Student: A tryptophan in a loop stands out at this site on the target, the DUF3168 domain-containing protein from Planctomyces sp. SH-PL14. How does a 78-residue minibinder meet it?

The target sequence is: MSVQAAICEVLAANADVVALVEQRIRPSRMDPNDPRPFVVVKATETPWKGLSGGRAKSGEAKLFMTAVSESTEAEAHAIAEAVRAAVSKFRGLKSDRIITAAWEDDTEGDWDPVQNGGCDGDWWLETVGFVLNWKRPE

The starting binder is: SEEERKRLERELTDFVSRKNNAGETHSDEDAAYIRRIVERLNRLPAYRDKPLTVKVDKNGIMRILDKNGELVMSAPLN

Folding the sequences together gives this model.
């Protein structure tokens, strides 16, 4: 299980997100043939080392969520705003991760969910970035 | 002393975690408090050869790093 899976569950349970993309929530990357619109979710975890010699059960994760529309820039933006709102206020357990905090962050980085996948230029994309704090149960 | 080290380590960890768990950002006063605890830890003999470093990135996330640059903990600021 992972923070990425937890966030996919958060989005799939959010009524505003579901109204826009139904269950078209893709972990890590998209298939060029996936129906639009959709959201691609990518999270990379960094466990805290902590100050004691024990094994850390808490950490940070960098999250990217990319809204993809073939119809309009406004649709991509609406999806991006819905996922931003869904994650911004979420705290709790999904999968085997407890999300304890979420802060919006910029989208700098090398990750591009639609490179080489069949995007020839008429797709509208908007990416929202977050830093999350998480812990494992128990 | 070892008791002082354990106290400071617990104080730092609890302070950062409490605000993060409450969904709060850390204020300028909170950041200054965190820096002071790190400074006190770095004066202890146990940290002489492994000082902690504090960095804040352009998005306002404070990270406490060990001597090897590994993430010890993080605290988003206002």
């Amino acid at each position: 299980m992972s923070v990425q899976a937890a966030i996919c569950e958060v989005l799939a349970a959010n009524a505003d997100v579901v109204a826009l993309v139904e269950q078209r929530i893709r972990p890590s990357r998209m298939d060029p043939n996936d129906p639009r619109p959709f959201v691609v979710v990518k999270a990379t975890e960094t466990p805290w080392k902590g100050l004691s010699g024990g094994r850390a059960k808490s950490g940070e994760a960098k999250l990217f969520m990319t809204a993809v529309s073939e119809s309009t820039e406004a649709e991509a933006h609406a999806i991006a705003e819905a996922v931003r709102a869904a994650v911004s206020k979420f705290r709790g357990l999904k999968s085997d991760r407890i999300i304890t905090a979420a802060w919006e962050d910029d989208t700098e980085g090398d990750w591009d969910p639609v490179q080489n996948g069949g995007c020839d230029g008429d797709w509208w994309l908007e990416t929202v970035g977050f830093v999350l704090n998480w812990k494992r149960p128990e | 002393s070892e008791e002082e080290r354990k106290r400071l380590e617990r104080e730092l960890t609890d302070f950062v975690s409490r605000k993060n768990n409450a969904g709060e950002t850390h204020s300028d006063e909170d950041a200054a408090y965190i820096r002071r605890i790190v400074e006190r830890l770095n004066r202890l003999p146990a940290y002489r050869d492994k000082p902690l470093t504090v960095k804040v990135d352009k998005n306002g996330i404070m990270r406490i790093l060990d001597k090897n640059g590994e993430l010890v903990m993080s605290a988003p600021l206002n």

Tutor: All structures and binding effects here are computed rather than measured. That tryptophan is target W48, and binder L71 and M73 rest against it. Binder L71 and V72 form backbone hydrogen bonds with target K49 and G50, while several binder side chains gather around target L51. Nearby, binder R63 and S74 engage target E60, and binder P76 lies against target W103. This design is the current lead as we begin.

Student: What does the binder substitution E24->Q do to complex formation?

Tutor: It is predicted to leave complex formation essentially unaffected. Position 24 lies in a binder loop, where neither glutamate nor glutamine keeps a lasting contact with the target, so the charge probably matters little. E24 stays.

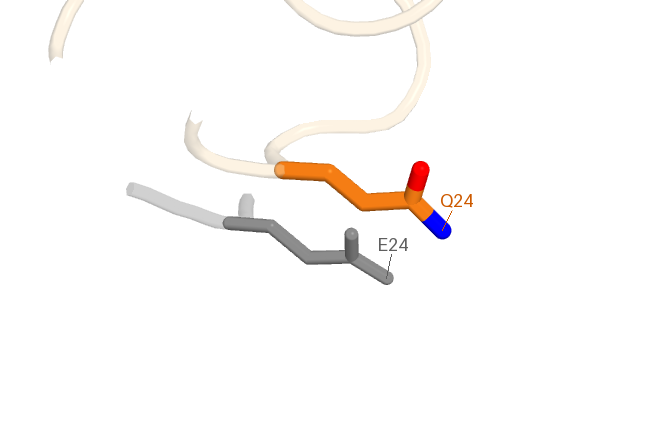
Binder substitution E24->Q is shown with the old side chain gray and the new one orange; target residues, blue in close-ups, are too distant to appear. Each close-up shows one of several predicted models, with close polar atoms joined by dashes; the text counts only contacts that most of the models share.

Student: Hypothetically, would S74->A leave this binder worse at holding the target, or better?

Tutor: Worse, by prediction. In the binder's third strand, the serine hydroxyl hydrogen-bonds to target E60. Alanine lacks that hydroxyl, which may explain the loss, although the mutant cannot be placed reliably on the target. S74 stays.

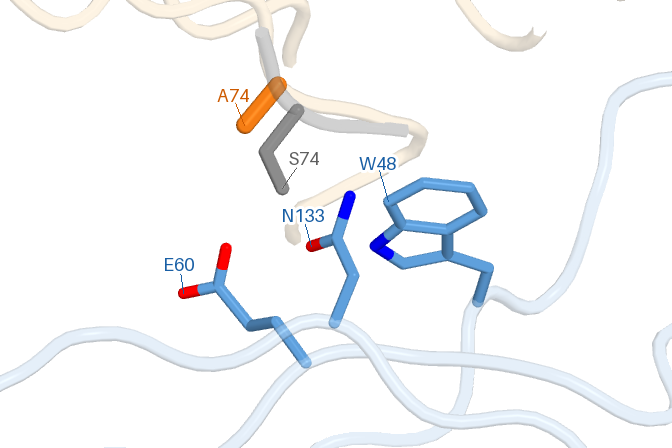
Binder substitution S74->A is shown with target W48, E60 and N133.

Student: Is E9->M an improvement or a regression against the current lead?

Tutor: A large regression in predicted binding. E9, in the binder's first helix, leans on target L51. Methionine might seem a natural partner for leucine, but the mutant's binding arrangement is uncertain, and the old contact alone doesn't explain such a drop. E9 is retained.

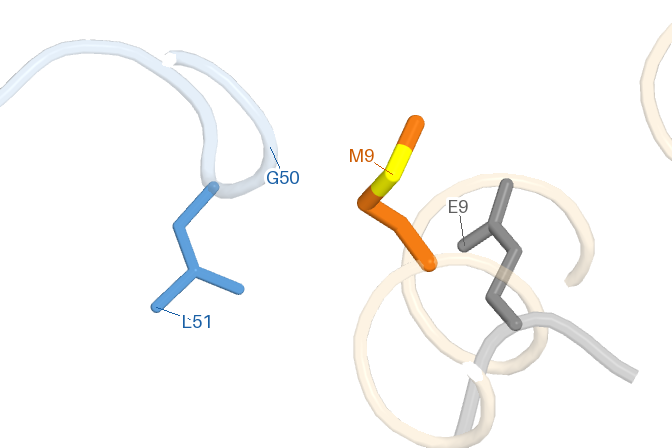
Binder substitution E9->M is shown with target G50 and L51.

Student: What is the prediction for complex formation with L71->F?

Tutor: It is predicted to be disfavoured. From a binder loop, L71 nestles against target T46, W48 and E60. Phenylalanine is also hydrophobic, but its larger, flat ring may fit that space poorly. That is an inference, since the mutant has no dependable modelled position. Leucine stays.

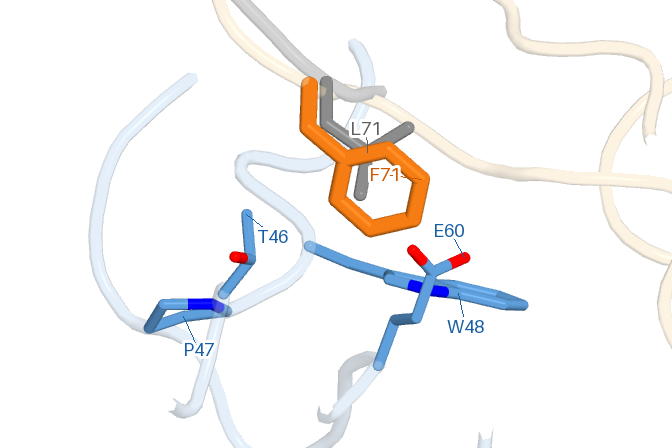
Binder substitution L71->F is shown with target T46, P47, W48 and E60.

Student: Would proline there, L71->P, bind better or worse?

Tutor: Far worse, as computed, and with no trustworthy picture of the complex. Besides its side-chain packing, binder L71 shares a backbone hydrogen bond with target K49. Proline has no amide hydrogen and restricts the backbone, so it could disturb both interactions. The current lead is unchanged.

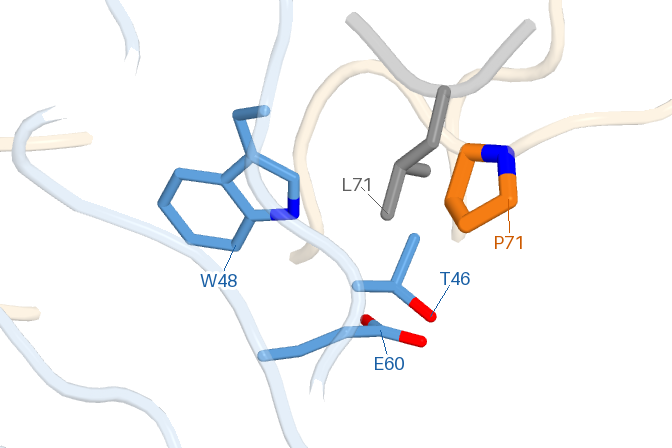
Binder substitution L71->P is shown with target T46, W48 and E60.

Student: Is N21->D a step forward or back?

Tutor: A step forward in predicted binding. N21, in the binder's first helix, only grazes target T100. Aspartate is similar in size but negatively charged, and it settles against target K135 in a salt bridge, which plausibly supplies the gain. This mutant becomes the current lead.

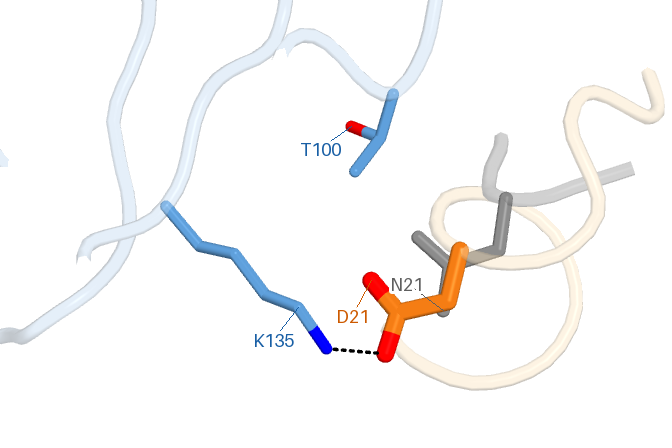
Binder substitution N21->D is shown with target T100 and K135.

Student: How does L41->I + L71->A affect complex formation?

Tutor: It is predicted to be strongly disfavoured. L41, in the binder's second helix, hardly reaches target L51, whereas binder L71 fills the space by target T46, W48 and E60. Alanine would probably leave a gap there, but the mutant's placement is unreliable and this pair cannot separate the two effects. Neither substitution is kept.

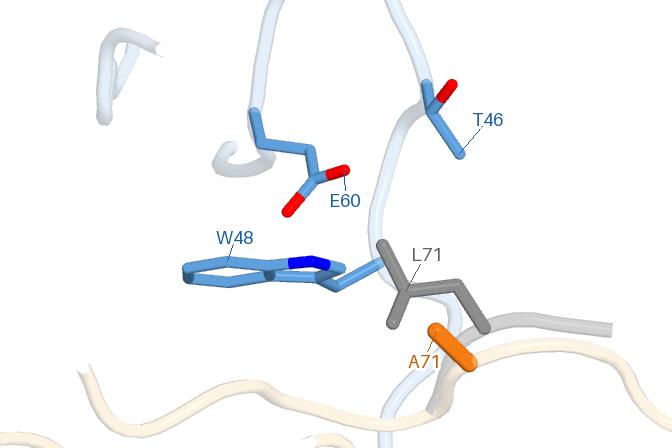
Binder substitution L71->A is shown with target T46, W48 and E60.

Student: Would D57->N help or hurt binding?

Tutor: It is predicted to hurt greatly. D57, in the binder's first strand, has no persistent target contact, and asparagine merely brushes target D105. Elsewhere, a hydrogen bond between binder S74 and target W48 disappears. The effect may be indirect, as the local contacts don't account for its size. D57 stays.

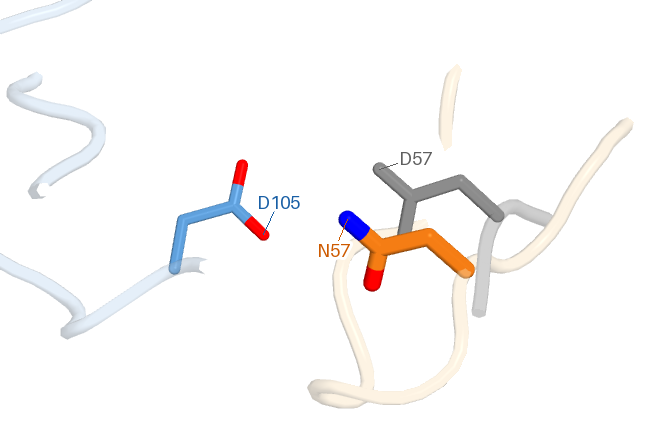
Binder substitution D57->N is shown with target D105.

Student: Is N20->H an improvement or a regression?

Tutor: A large improvement in modelled binding. N20, in the binder's first helix, only skims target W48, T100 and N133. Histidine packs against target W48, S58 and N133 and hydrogen-bonds to the backbone of target G59, while its own backbone bonds to target T100. A ring with polar nitrogens seems well suited to this partly aromatic, partly polar spot.

Binder V16 also gains packing with target W48, and binder R63 with target E60. Binder D21 loses its salt bridge, and binder T25 its contact with target W103. H20 joins D21 in the current lead.

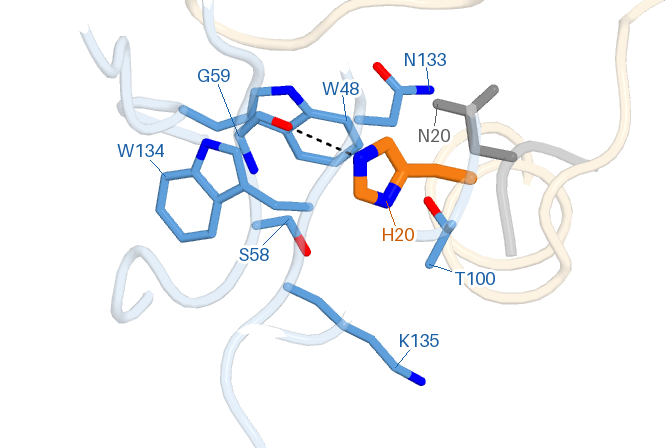
Binder substitution N20->H is shown with target W48, S58, G59, T100 and N133.

Student: What should S17->E + I61->R do to complex formation?

Tutor: The prediction is little change. In the binder's first helix, glutamate turns serine's faint touch on target W48 into packing. In its second strand, arginine keeps isoleucine's contact with target V131, adding a salt bridge to target E60 and a hydrogen bond to target N133. Binder H20 gains contacts and D21 regains its bridge, while binder R63 loses its packing against target E60. Added contacts need not mean a better design, and the pair is set aside.

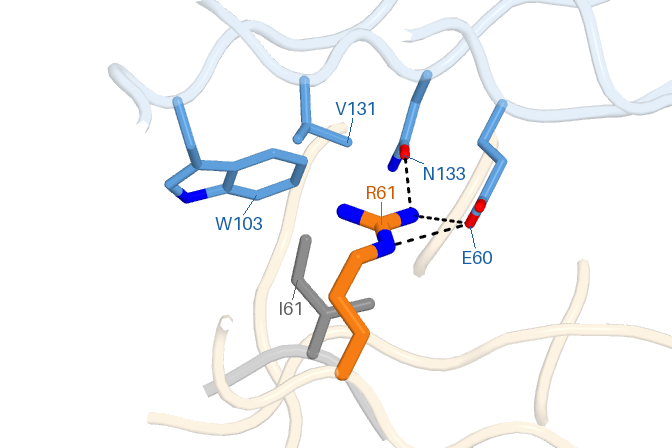
Binder substitution I61->R is shown with target E60, W103, V131 and N133.

Student: Would the H20->Q + V72->Y mutant hold the target more tightly or more weakly?

Tutor: Much more weakly, by prediction. Glutamine still contacts target W48 and T100 but gives up histidine's hold on S58, G59 and N133. In the binder's third strand, tyrosine lies against target K49, losing valine's backbone bond to G50 and its packing with G50 and L51. Binder L52 and M73 also leave target L51, and binder D21 trades packing for a salt bridge with target K135. The bulky tyrosine may unseat the strand, but either substitution could be responsible. Both are dropped.

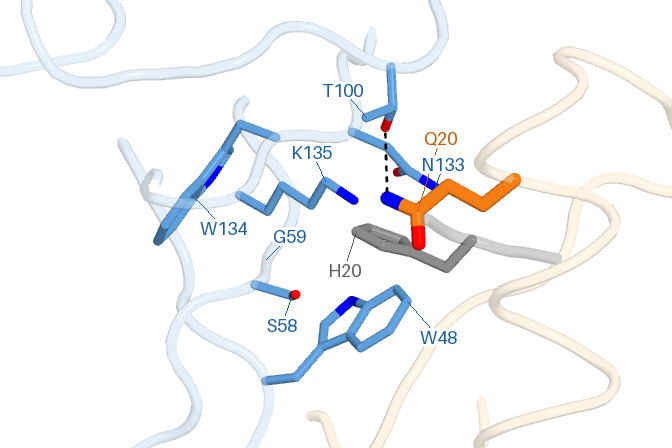
Binder substitution H20->Q is shown with target W48, S58, G59, T100 and N133.

Student: Is I61->R + P76->Q a gain or a loss against the current lead?

Tutor: A gain in predicted binding. Arginine again preserves the contact with target V131 while reaching target E60 and N133, a polar pair that suits its charged tip. Glutamine, in the binder's third strand, rests on target W103 as proline does. Binder T25 returns to W103, and the backbone of binder H20 bonds to target N133. Arginine brings no net benefit alongside S17->E, and neither substitution appears alone, so the credit goes to the pair. Both enter the current lead.

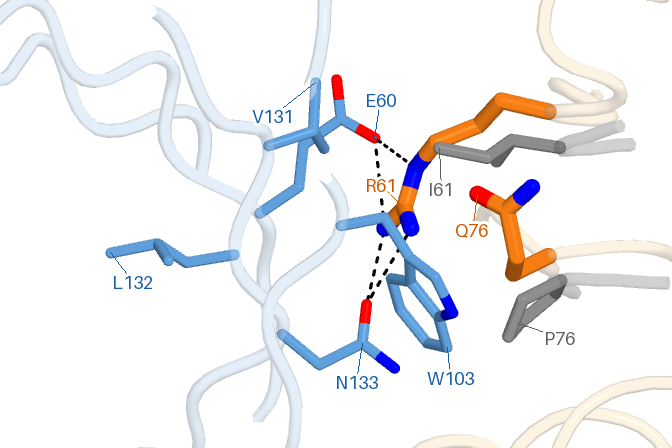
Binder substitutions I61->R + P76->Q are shown with target E60, W103, V131, L132 and N133.

Student: What does L41->I alone do to complex formation?

Tutor: It is expected to leave it about the same. Either side chain makes only glancing contact with target L51. This points to L71->A as the likely trouble in the earlier pair, although the surrounding binder now differs. L41 stays.

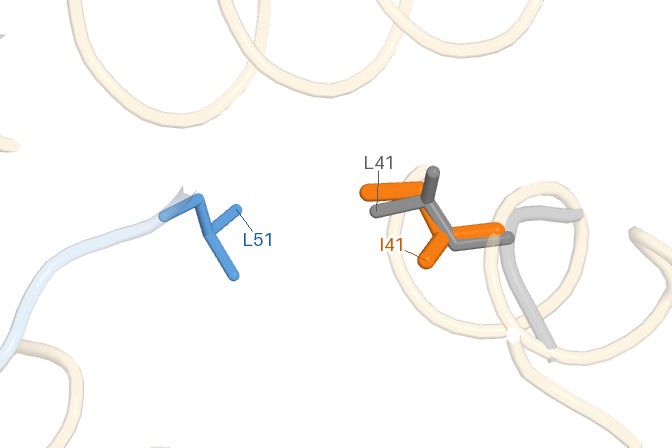
Binder substitution L41->I is shown with target L51.

Student: Would T25->M + Q76->W bind better or worse?

Tutor: Worse, as modelled. Methionine in the binder loop and tryptophan in the strand both keep contact with target W103, and tryptophan adds packing with target V131 and a hydrogen bond to target N133. However, binder H20 loses its backbone bond to N133, binder S74 its bond to target E60, and binder K58 its packing with target D106. The larger side chains may displace established interactions, though their roles cannot be separated. Neither is kept.

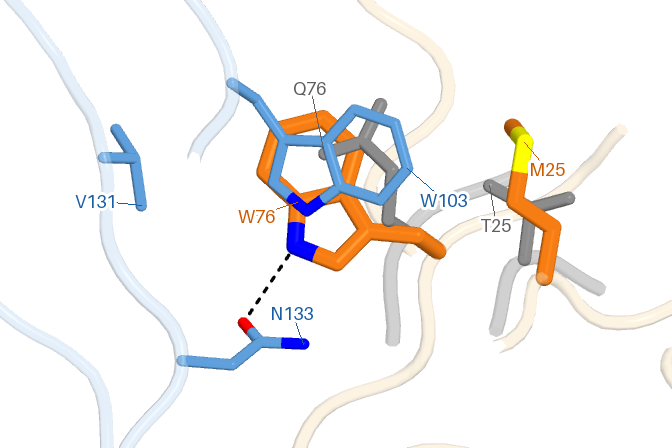
Binder substitutions T25->M + Q76->W are shown with target W103, V131 and N133.

Student: Is K58->H an improvement or a regression?

Tutor: Neither; predicted binding is on par. In this binder loop, lysine lies against target D106 and forms a salt bridge, whereas histidine offers it a hydrogen bond. One polar interaction apparently stands in for the other. K58 remains.

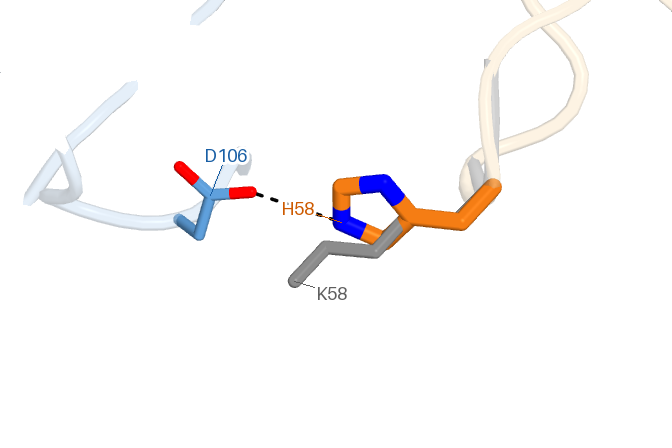
Binder substitution K58->H is shown with target D106.

Student: How does complex formation respond to H20->I?

Tutor: It is predicted to be disfavoured. Isoleucine keeps the backbone bond to target T100 and packs against target W103 and N133, but loses histidine's contacts with target W48, S58 and G59. Binder D21 loses its bond to S58 and swaps packing for a salt bridge with target K135, while binder N59 gains a bond to target D106. A branched hydrocarbon seems unable to replace a flat, hydrogen-bonding ring. H20 stays.

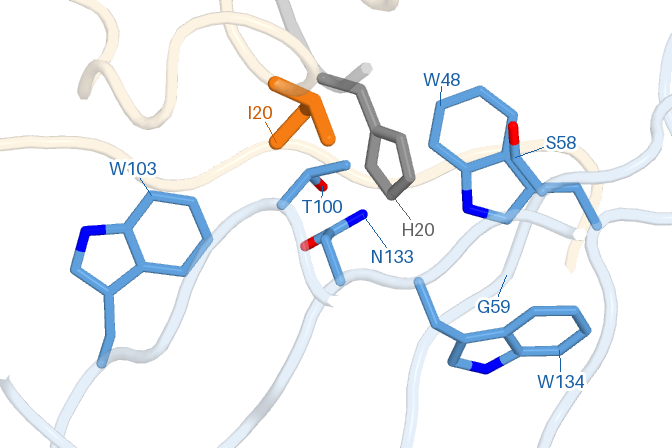
Binder substitution H20->I is shown with target W48, S58, G59, T100, W103 and N133.

Student: Would E24->N tighten or loosen the binder's hold on the target?

Tutor: Neither, by prediction. This binder loop glutamate now just brushes target W103, and the shorter asparagine has no consistent contact. As with glutamine, there seems little to lose. The current lead keeps E24.

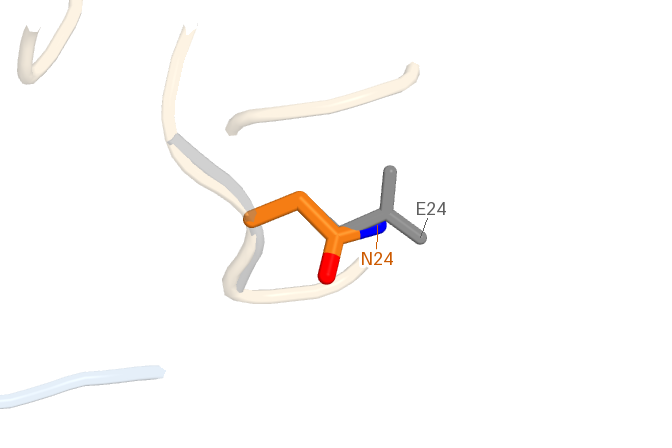
Binder substitution E24->N is shown with no target residue near enough to draw.

Student: Is E70->K a step forward or back?

Tutor: It is about level in computed binding. The binder loop's salt bridge to target K49 gives way to a marginal contact, and binder L52 slips off target L51. The tolerated charge reversal suggests this bridge is dispensable, perhaps because binder D66 also pairs with K49. E70 stays.

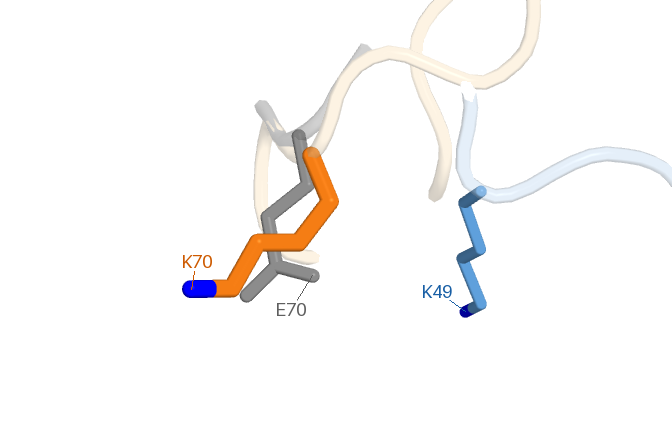
Binder substitution E70->K is shown with target K49.

Student: Which design comes out best overall?

Tutor: The one carrying N20->H + N21->D + I61->R + P76->Q. Its predicted binding is far better than the starting binder's, and its interface is modelled with confidence.

Its sequence is: SEEERKRLERELTDFVSRKHDAGETHSDEDAAYIRRIVERLNRLPAYRDKPLTVKVDKNGRMRILDKNGELVMSAQLN

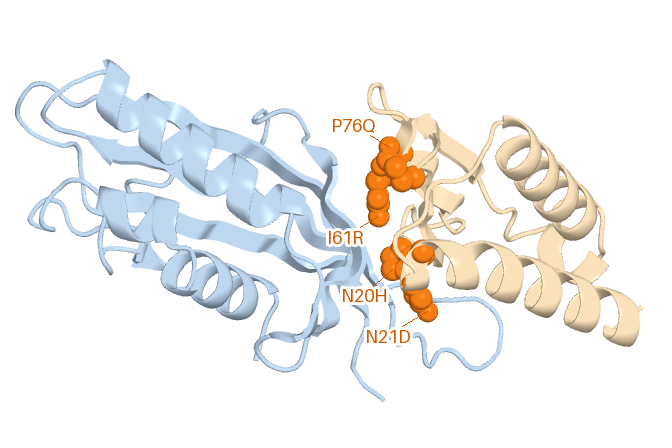
The whole final complex is shown with the target pale blue, the binder pale orange and the side chains that differ from the start as orange spheres.

Student: So what does this target want from a binder?

Tutor: The predictions favour a close fit around the target loop from W48 to L51. Binder L71 and V72 supply backbone pairing and aliphatic packing, supported by M73, and leucine at 71 is preferred to phenylalanine, proline and probably alanine. At binder position 20 they favour histidine, whose ring can both lie against target W48 and hydrogen-bond to the backbone of target G59.

Around that core, they favour aspartate at binder 21 near target K135, a small hydroxyl side chain at binder 74 for target E60, and arginine at 61 together with glutamine at 76, facing target E60, V131, N133 and W103.

They argue against replacing binder E9 with methionine or D57 with asparagine, however modest those residues' contacts look, and against enlarging binder 25 and 76 together or pairing glutamine at 20 with tyrosine at 72. Binder positions 24, 41, 58 and 70 tolerate the substitutions tried, with no predicted gain.